# Fitting a minibinder to the strands of curlin

The target is a curlin from Nitrospinaceae, possibly a single domain of a larger protein. Its binding site lies across a row of beta strands, where leucine, isoleucine, valine and methionine side chains sit among polar and charged neighbors.

Target sequence: MKNFLKYTLAAAAAVTLAQTSAEAGNRVVVRQSGGGVAEVTQSGKNNSVNIHQQNSKAQKADEHKSGGGHLAIIRQEGDRNSVEQHQEGEDNVALVDQSGVRNSVRQIQEGKENLAMSLQDGESNTIAHTQIGDGHSKTVTQSGRGKNRVITQTGEQD

Starting minibinder, 64 residues: MTIVEKIVSLFESAFGEPTEESKEEDGIRYYHFTFKKEDRTVRLYIAVPVDDENKDLEGVKVEH

Backbone model:
């Protein structure tokens, strides 16, 4: 039993942004090329998200072509939490849930069908997670204060 | 909140409330969630050891 998690995405790619309040200084920047789904929810103050999705399989005439879009789901609750998400290639999935103060995630996915999930609960925790190749999968959880995780996954998945 | 509940909550924020099915077999709990939003159907499958719900997971898989 090596495959514990899966999901099926059947719809065309779309960008959806959900924000709580502009007065709270929250910021979202999303750049997409060739389709993808980015869902961002922010609650609290001064949280920041920067997402770059580049779909290498984007076909010329059809931006709604299924298969080949990235998925990013990001939720921030609290103060001064930060996410930088970069997805290049095809069908990479990035999930981030930050709760607390000054937590930071940087996830870089280059390749196909990689999955990165970062869950932070606390203060001043940092995750830097890089996936290069195909089929990498990793969830990182931090709870507490001042935790630092640097994870690099490279090579081929046979 | 368990790690499974946190994952489901993330998907709920994106795709709305799911239909849930779960079963336990050989010390592993299997969750199957189905989300429907507009023209999209998203299925989320999570398998966790019964005594290991709060540890890092291997990840989430996507099928077309």
């Amino acid at each position: 039993m090596k495959n514990f998690l899966k999901y099926t995405l059947a719809a065309a790619a779309a960008v959806t942004l959900a924000q709580t309040s502009a007065e709270a200084g929250n910021r979202v920047v999303v750049r997409q090329s060739g389709g993808g789904v980015a869902e961002v929810t922010q609650s609290g103050k001064n949280n920041s998200v920067n997402i770059h999705q580049q779909n290498s399989k984007a076909q010329k005439a059809d931006e709604h072509k299924s298969g080949g879009g990235h998925l990013a789901i990001i939720r921030q609750e609290g103060d001064r939490n930060s996410v930088e998400q970069h997805q290049e290639g095809e069908d990479n999935v990035a999930l981030v849930d930050q709760s607390g103060v000054r937590n930071s995630v940087r996830q870089i996915q280059e390749g196909k069908e990689n999955l990165a999930m970062s869950l932070q609960d606390g203060e001043s925790n940092t995750i830097a997670h890089t996936q290069i190749g195909d089929g990498h999968s990793k969830t990182v959880t931090q709870s507490g204060r001042g935790k630092n995780r640097v994870i690099t996954q490279t090579g081929e998945q046979d | 909140m368990t790690i499974v509940e946190k994952i489901v909550s993330l998907f709920e924020s994106a795709f709305g409330e799911p239909t849930e099915e779960s079963k336990e077999e050989d010390g592993i709990r299997y969750y199957h969630f189905t989300f429907k939003k507009e023209d999209r159907t998203v299925r989320l499958y999570i398998a966790v050891p019964v005594d290991d719900e709060n540890k890092d997971l291997e990840g989430v898989k996507v099928e077309h």

All structures and binding effects here are predictions from modelled interfaces, not measurements.

Initially, the binder's first helix makes most of the contacts. Its I3 rests on target L119, I7 on target M117, and L10, F11 and A14 gather around target I73. Binder S9 hydrogen-bonds to target R75, while V60, on the binder's fourth strand, meets target L115. Each mutant is built from and compared with the working design, the best binder so far. Substitutions always refer to the binder.

## The binder's strands and loops

If I46W is engineered into this binder, the target is predicted to find it an essentially unchanged partner. Neither isoleucine nor tryptophan keeps hold of the target from this third-strand position. The binder shifts and gains backbone hydrogen bonds to target K6 and S137, without evident benefit, so I46 stays.

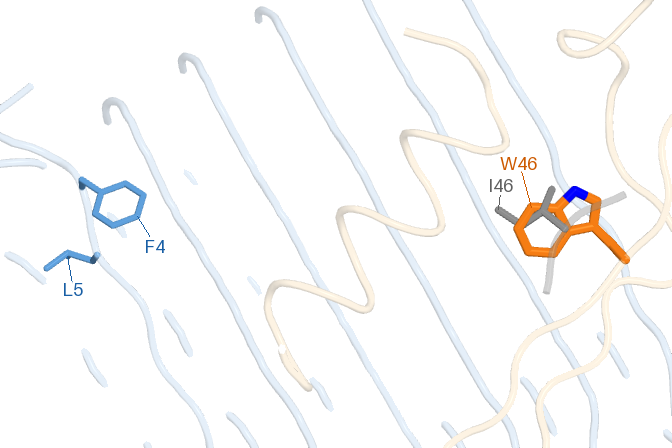
I46W near target F4 and L5, with the old side chain gray, the new one orange and target residues blue. Here and below, any dashes link polar atoms that lie close in one sampled model; only those that persist from model to model count as bonds in the text.

L44D+H64Y versus the working design: predicted weaker. Binder L44 has no lasting target contact, H64 only grazes target G67 and D91, and the mutant cannot be placed reliably. Aspartate may unsettle the third strand, but either substitution could be responsible.

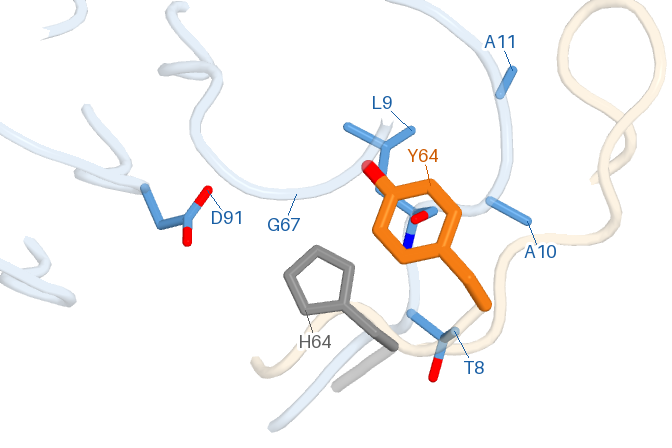
H64Y laid onto the earlier pose, near target G67 and D91.

D56S+V62F is evaluated for its effect on binding, and the computed call is neutral. Binder position 56 loses a faint touch on target T141, while the larger F62 reaches target Y7, V93 and E113. The binder also shifts, taking its L10 off target I73, which may cancel any gain.

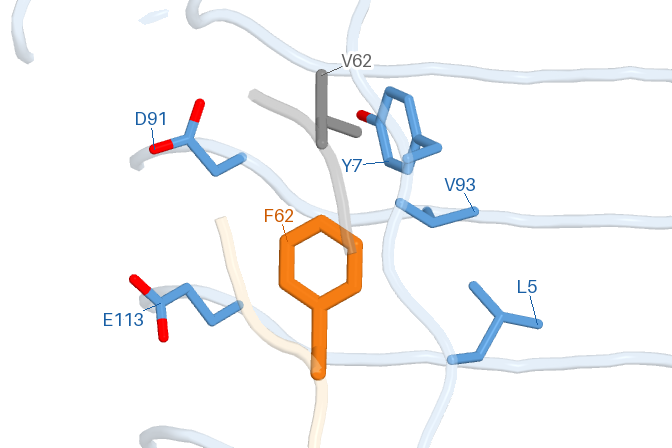
V62F beside target Y7, V93 and E113, with the old binder laid onto the new pose.

Here D56S+K61I is examined, and predicted binding is about the same. Neither new side chain engages the target consistently, although a shift brings binder H64 against target H70. The starting sequence remains the working design.

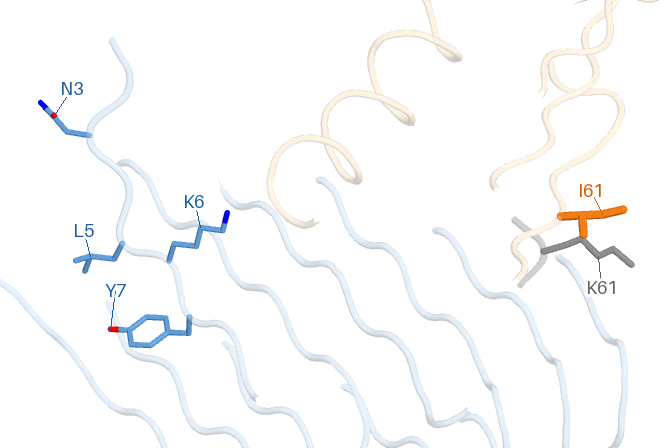
K61I near target N3, L5, K6 and Y7.

## The end of the first helix

With F15A, the target is expected to find the binder much the same partner. The ring only brushes target L71 and I73, and alanine loses that touch. New packing in a shifted pose, including binder L10 on target L95, may compensate. F15 stays.

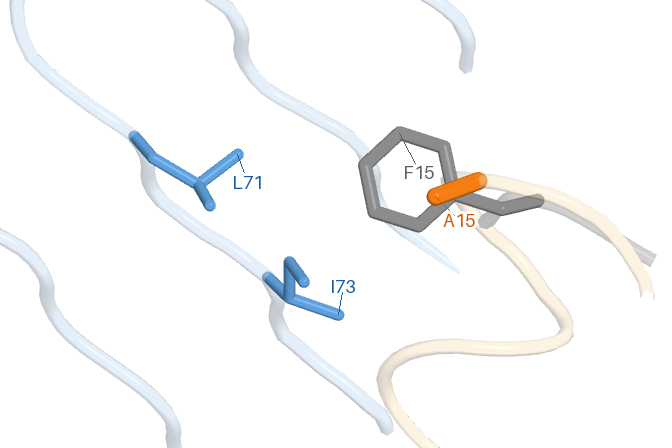
F15A beside target L71 and I73.

A14I against the working design: weaker, by prediction. Binder A14 fits against target E39 and I73, whereas the isoleucine mutant has no dependable pose. A branched side chain probably needs more room than this spot offers.

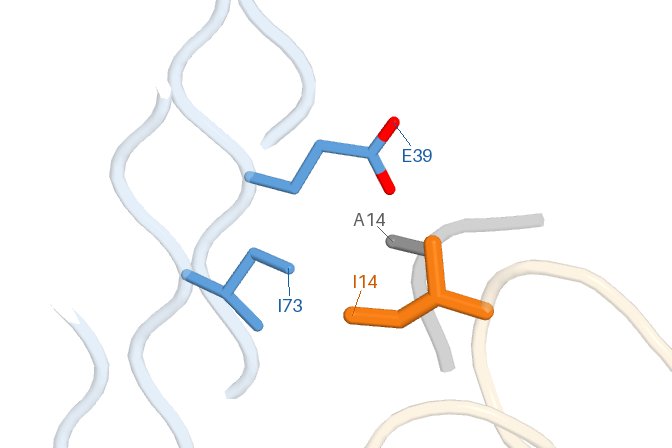
A14I beside target E39 and I73.

For S13T+E38G, the predicted effect on binding is favorable. Binder S13 only skims target T41 and I73, but threonine packs against target T41 and R75 and hydrogen-bonds to the latter. Binder L10 also gains target L95. Threonine's extra methyl group is a plausible cause, since binder loop position 38 holds no contact before or after, but the substitutions are not tested separately. Both carry forward.

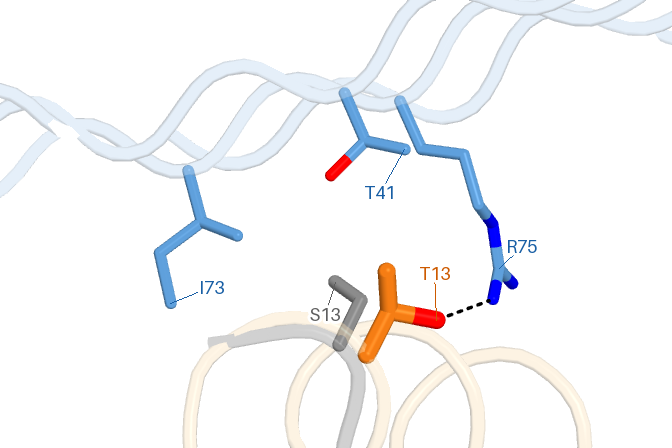
S13T with target T41, I73 and R75.

## The C-terminal stretch

Next comes H64F, and modelled binding is greatly enhanced. In the working design, the binder's terminal histidine hydrogen-bonds to the backbone of target G69 and leans on target L71. Phenylalanine gives up that bond but spreads across target G69, H70, L71 and V93. A nonpolar ring likely suits the leucine and valine better, and F64 is kept.

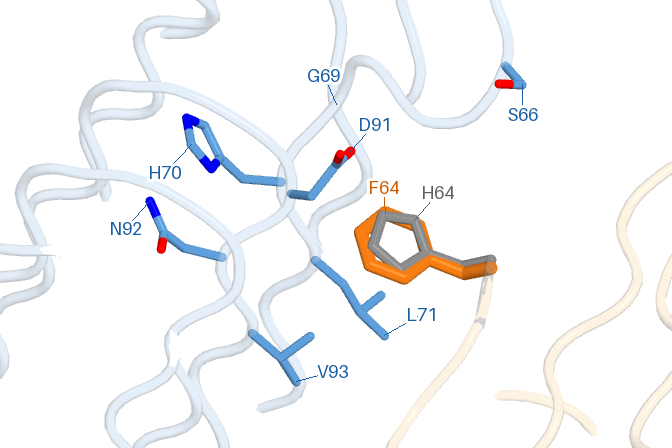
H64F among target G69, H70, L71 and V93.

If L57Y is introduced, the target is predicted to find a far looser partner. Either side chain merely grazes target T139 from this loop, so local contacts do not explain the drop. Elsewhere, binder E58 gains a salt bridge to target K138, while binder T13 loses a backbone hydrogen bond to target K6 and its packing against target R75.

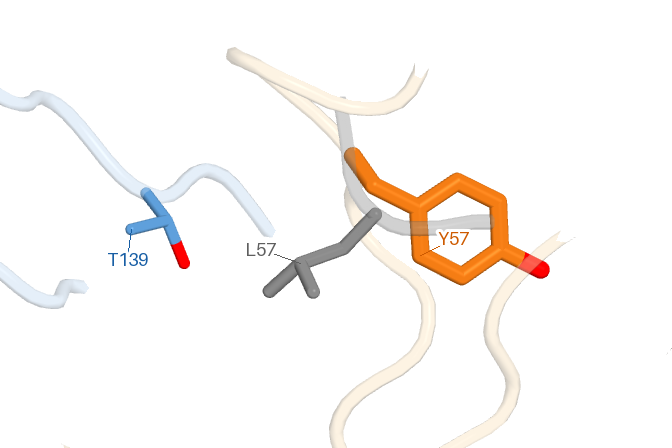
L57Y beside target T139.

F15R+H64F's replacement by arginine, together written F15R+F64R, versus the working design: predicted far weaker. Binder F15 by now rests on target E39 and I73, and F64 covers the patch around target L71. With both rings replaced, no trustworthy pose emerges. Charged side chains probably fit these partly nonpolar surfaces poorly, though the blame cannot be divided.

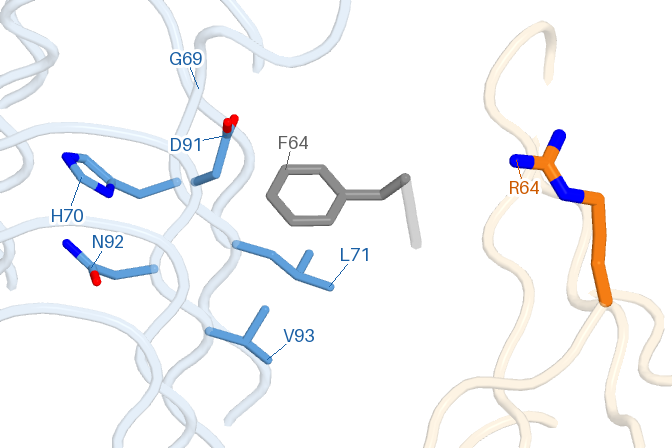
F64R laid onto the earlier pose, near target G69, H70, L71 and V93.

## The hydrophobic middle

L10W is assessed, and the computed call is strongly unfavorable. Binder L10 nestles among target I73, R75 and V96, while the mutant finds no convincing placement. The bulky indole may keep the helix from seating on the strands.

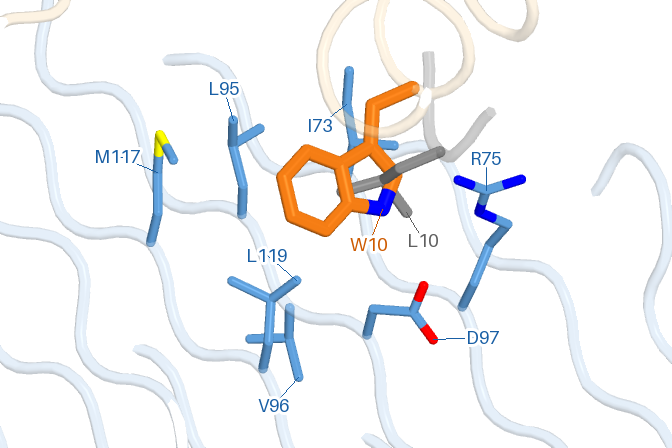
L10W among target I73, R75, L95, V96 and D97.

Here K37S+V62I is examined, and predicted binding is diminished. Serine removes a positive charge near target K6, which would ordinarily help. However, binder position 62 trades target V93 for L115, and binder F64 also loses V93. That disturbed packing may outweigh the relief, although neither substitution is isolated. Both are dropped.

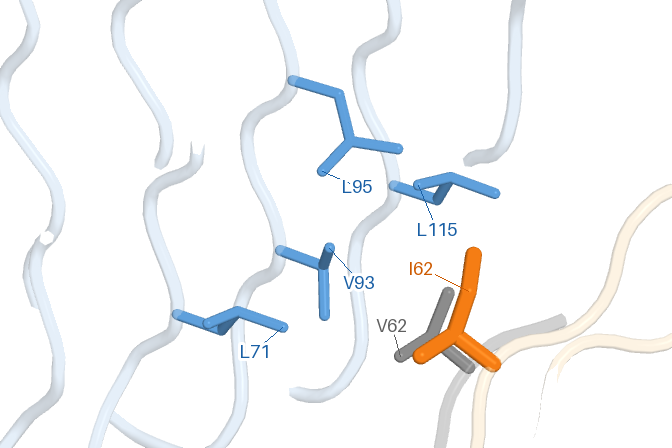
V62I with target L71, V93, L95 and L115.

## Along the helix face

With A14G, the target is expected to find a looser partner. Alanine packs against target E39, and its backbone hydrogen-bonds to target K6. Glycine hardly reaches either, and binder T13 loses its target T41 contact and R75 hydrogen bond. Together with A14I, this suggests that a methyl group is about the size that fits. Glycine may also loosen the helix.

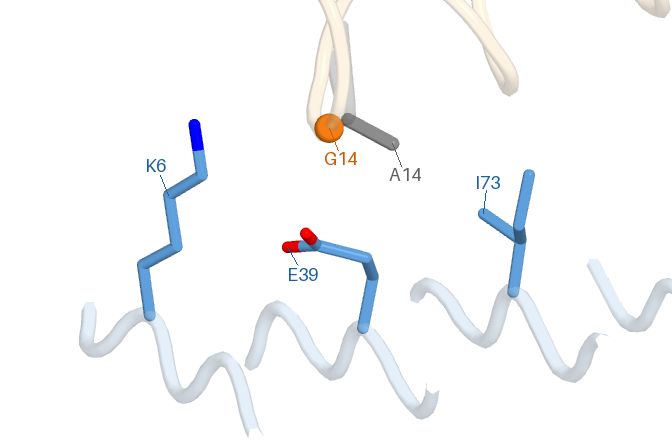
A14G near target K6, E39 and I73.

K6R against the working design: predicted stronger. The binder's lysine only brushes target R75 and D97. Arginine forms salt bridges with target D97 and D121, hydrogen-bonds to the backbone of target D97 and Q120, and lies against target L119. Its broad guanidinium group can serve several acceptors at once, apparently outweighing binder T13's lost packing on target T41 and hydrogen bond to R75. R6 joins the working design.

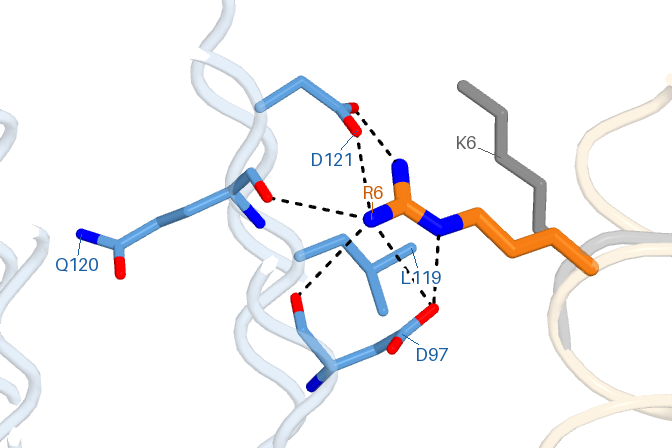
Binder K6R with target D97, L119, Q120 and D121.

For S9D, the computed verdict on binding is unfavorable. Serine hydrogen-bonds to target R75 through both backbone and side chain. Aspartate replaces these bonds with a salt bridge, and binder T13 stops packing against R75, though it regains its hydrogen bond there and its contact with target T41. Serine's geometry seems to matter more than an opposite charge.

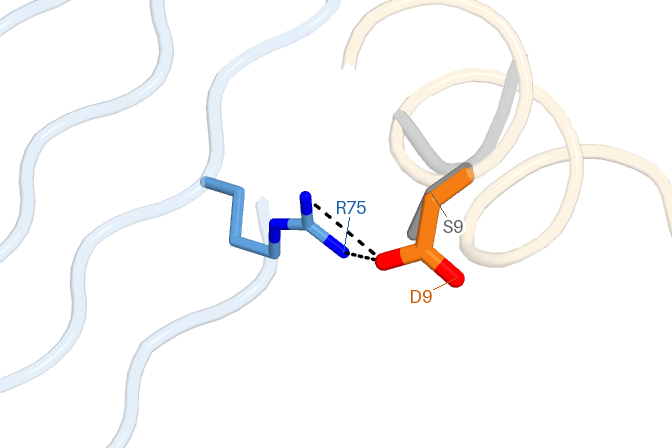
S9D beside target R75.

Here the reversion F64H is examined, and modelled binding is sharply diminished. Histidine restores the hydrogen bond to target G69's backbone and keeps L71, but gives up packing on target G69, H70, D91 and V93. The broader coverage appears to be worth much more than that bond.

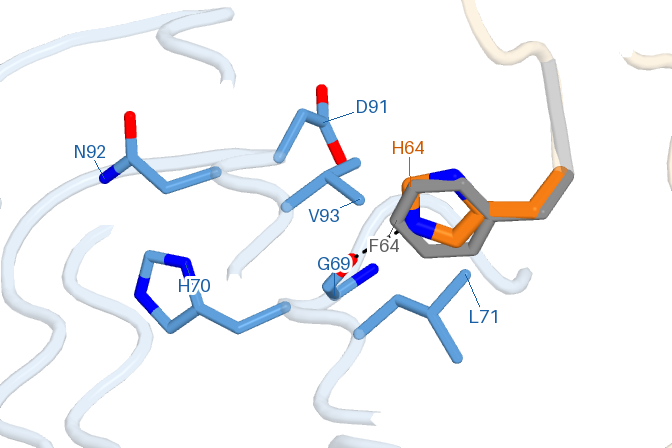
F64H among target G69, H70, L71, D91 and V93.

If F11M is built in, the target is predicted to find a looser partner. Phenylalanine spans target I73 and L95, whereas methionine holds only L95, and binder V60 loses target M117. Gains elsewhere, including a salt bridge from binder D56 to target R149, do not make up the difference. The flat ring probably bridges the strands better than a flexible chain.

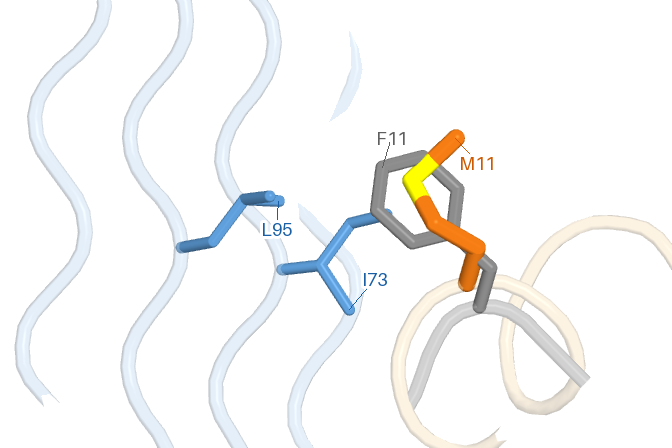
F11M beside target I73 and L95.

## The whole interface

The best design carries K6R+S13T+E38G+H64F. It is predicted to bind far better than the start, with a confidently modelled interface.

Final sequence: MTIVERIVSLFETAFGEPTEESKEEDGIRYYHFTFKKGDRTVRLYIAVPVDDENKDLEGVKVEF

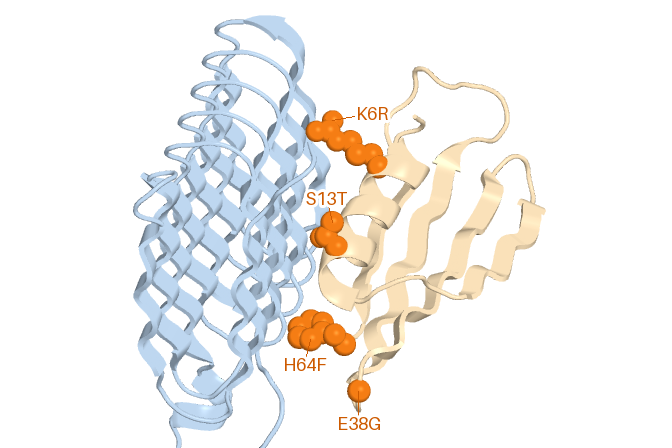
The final complex, with the target pale blue, the binder pale orange and side chains that differ from the start as orange spheres.

The predictions favor a helix with a closely fitted nonpolar face. Binder I3 and I7 cover target L119 and M117, while the area around target I73 prefers leucine at binder position 10, phenylalanine at 11 and alanine at 14. Beside that face, they favor arginine at 6 for target D97 and D121, and serine at 9 for target R75. Threonine at 13 probably helps too, though it arrives together with G38.

At the binder's other end, V60 and V62 cover target L115, M117 and V93, and phenylalanine at 64 brings the largest predicted gain. The models argue against histidine there, and possibly arginine, as well as tryptophan at 10, methionine at 11, aspartate at 9, tyrosine at 57, and either isoleucine or glycine at 14.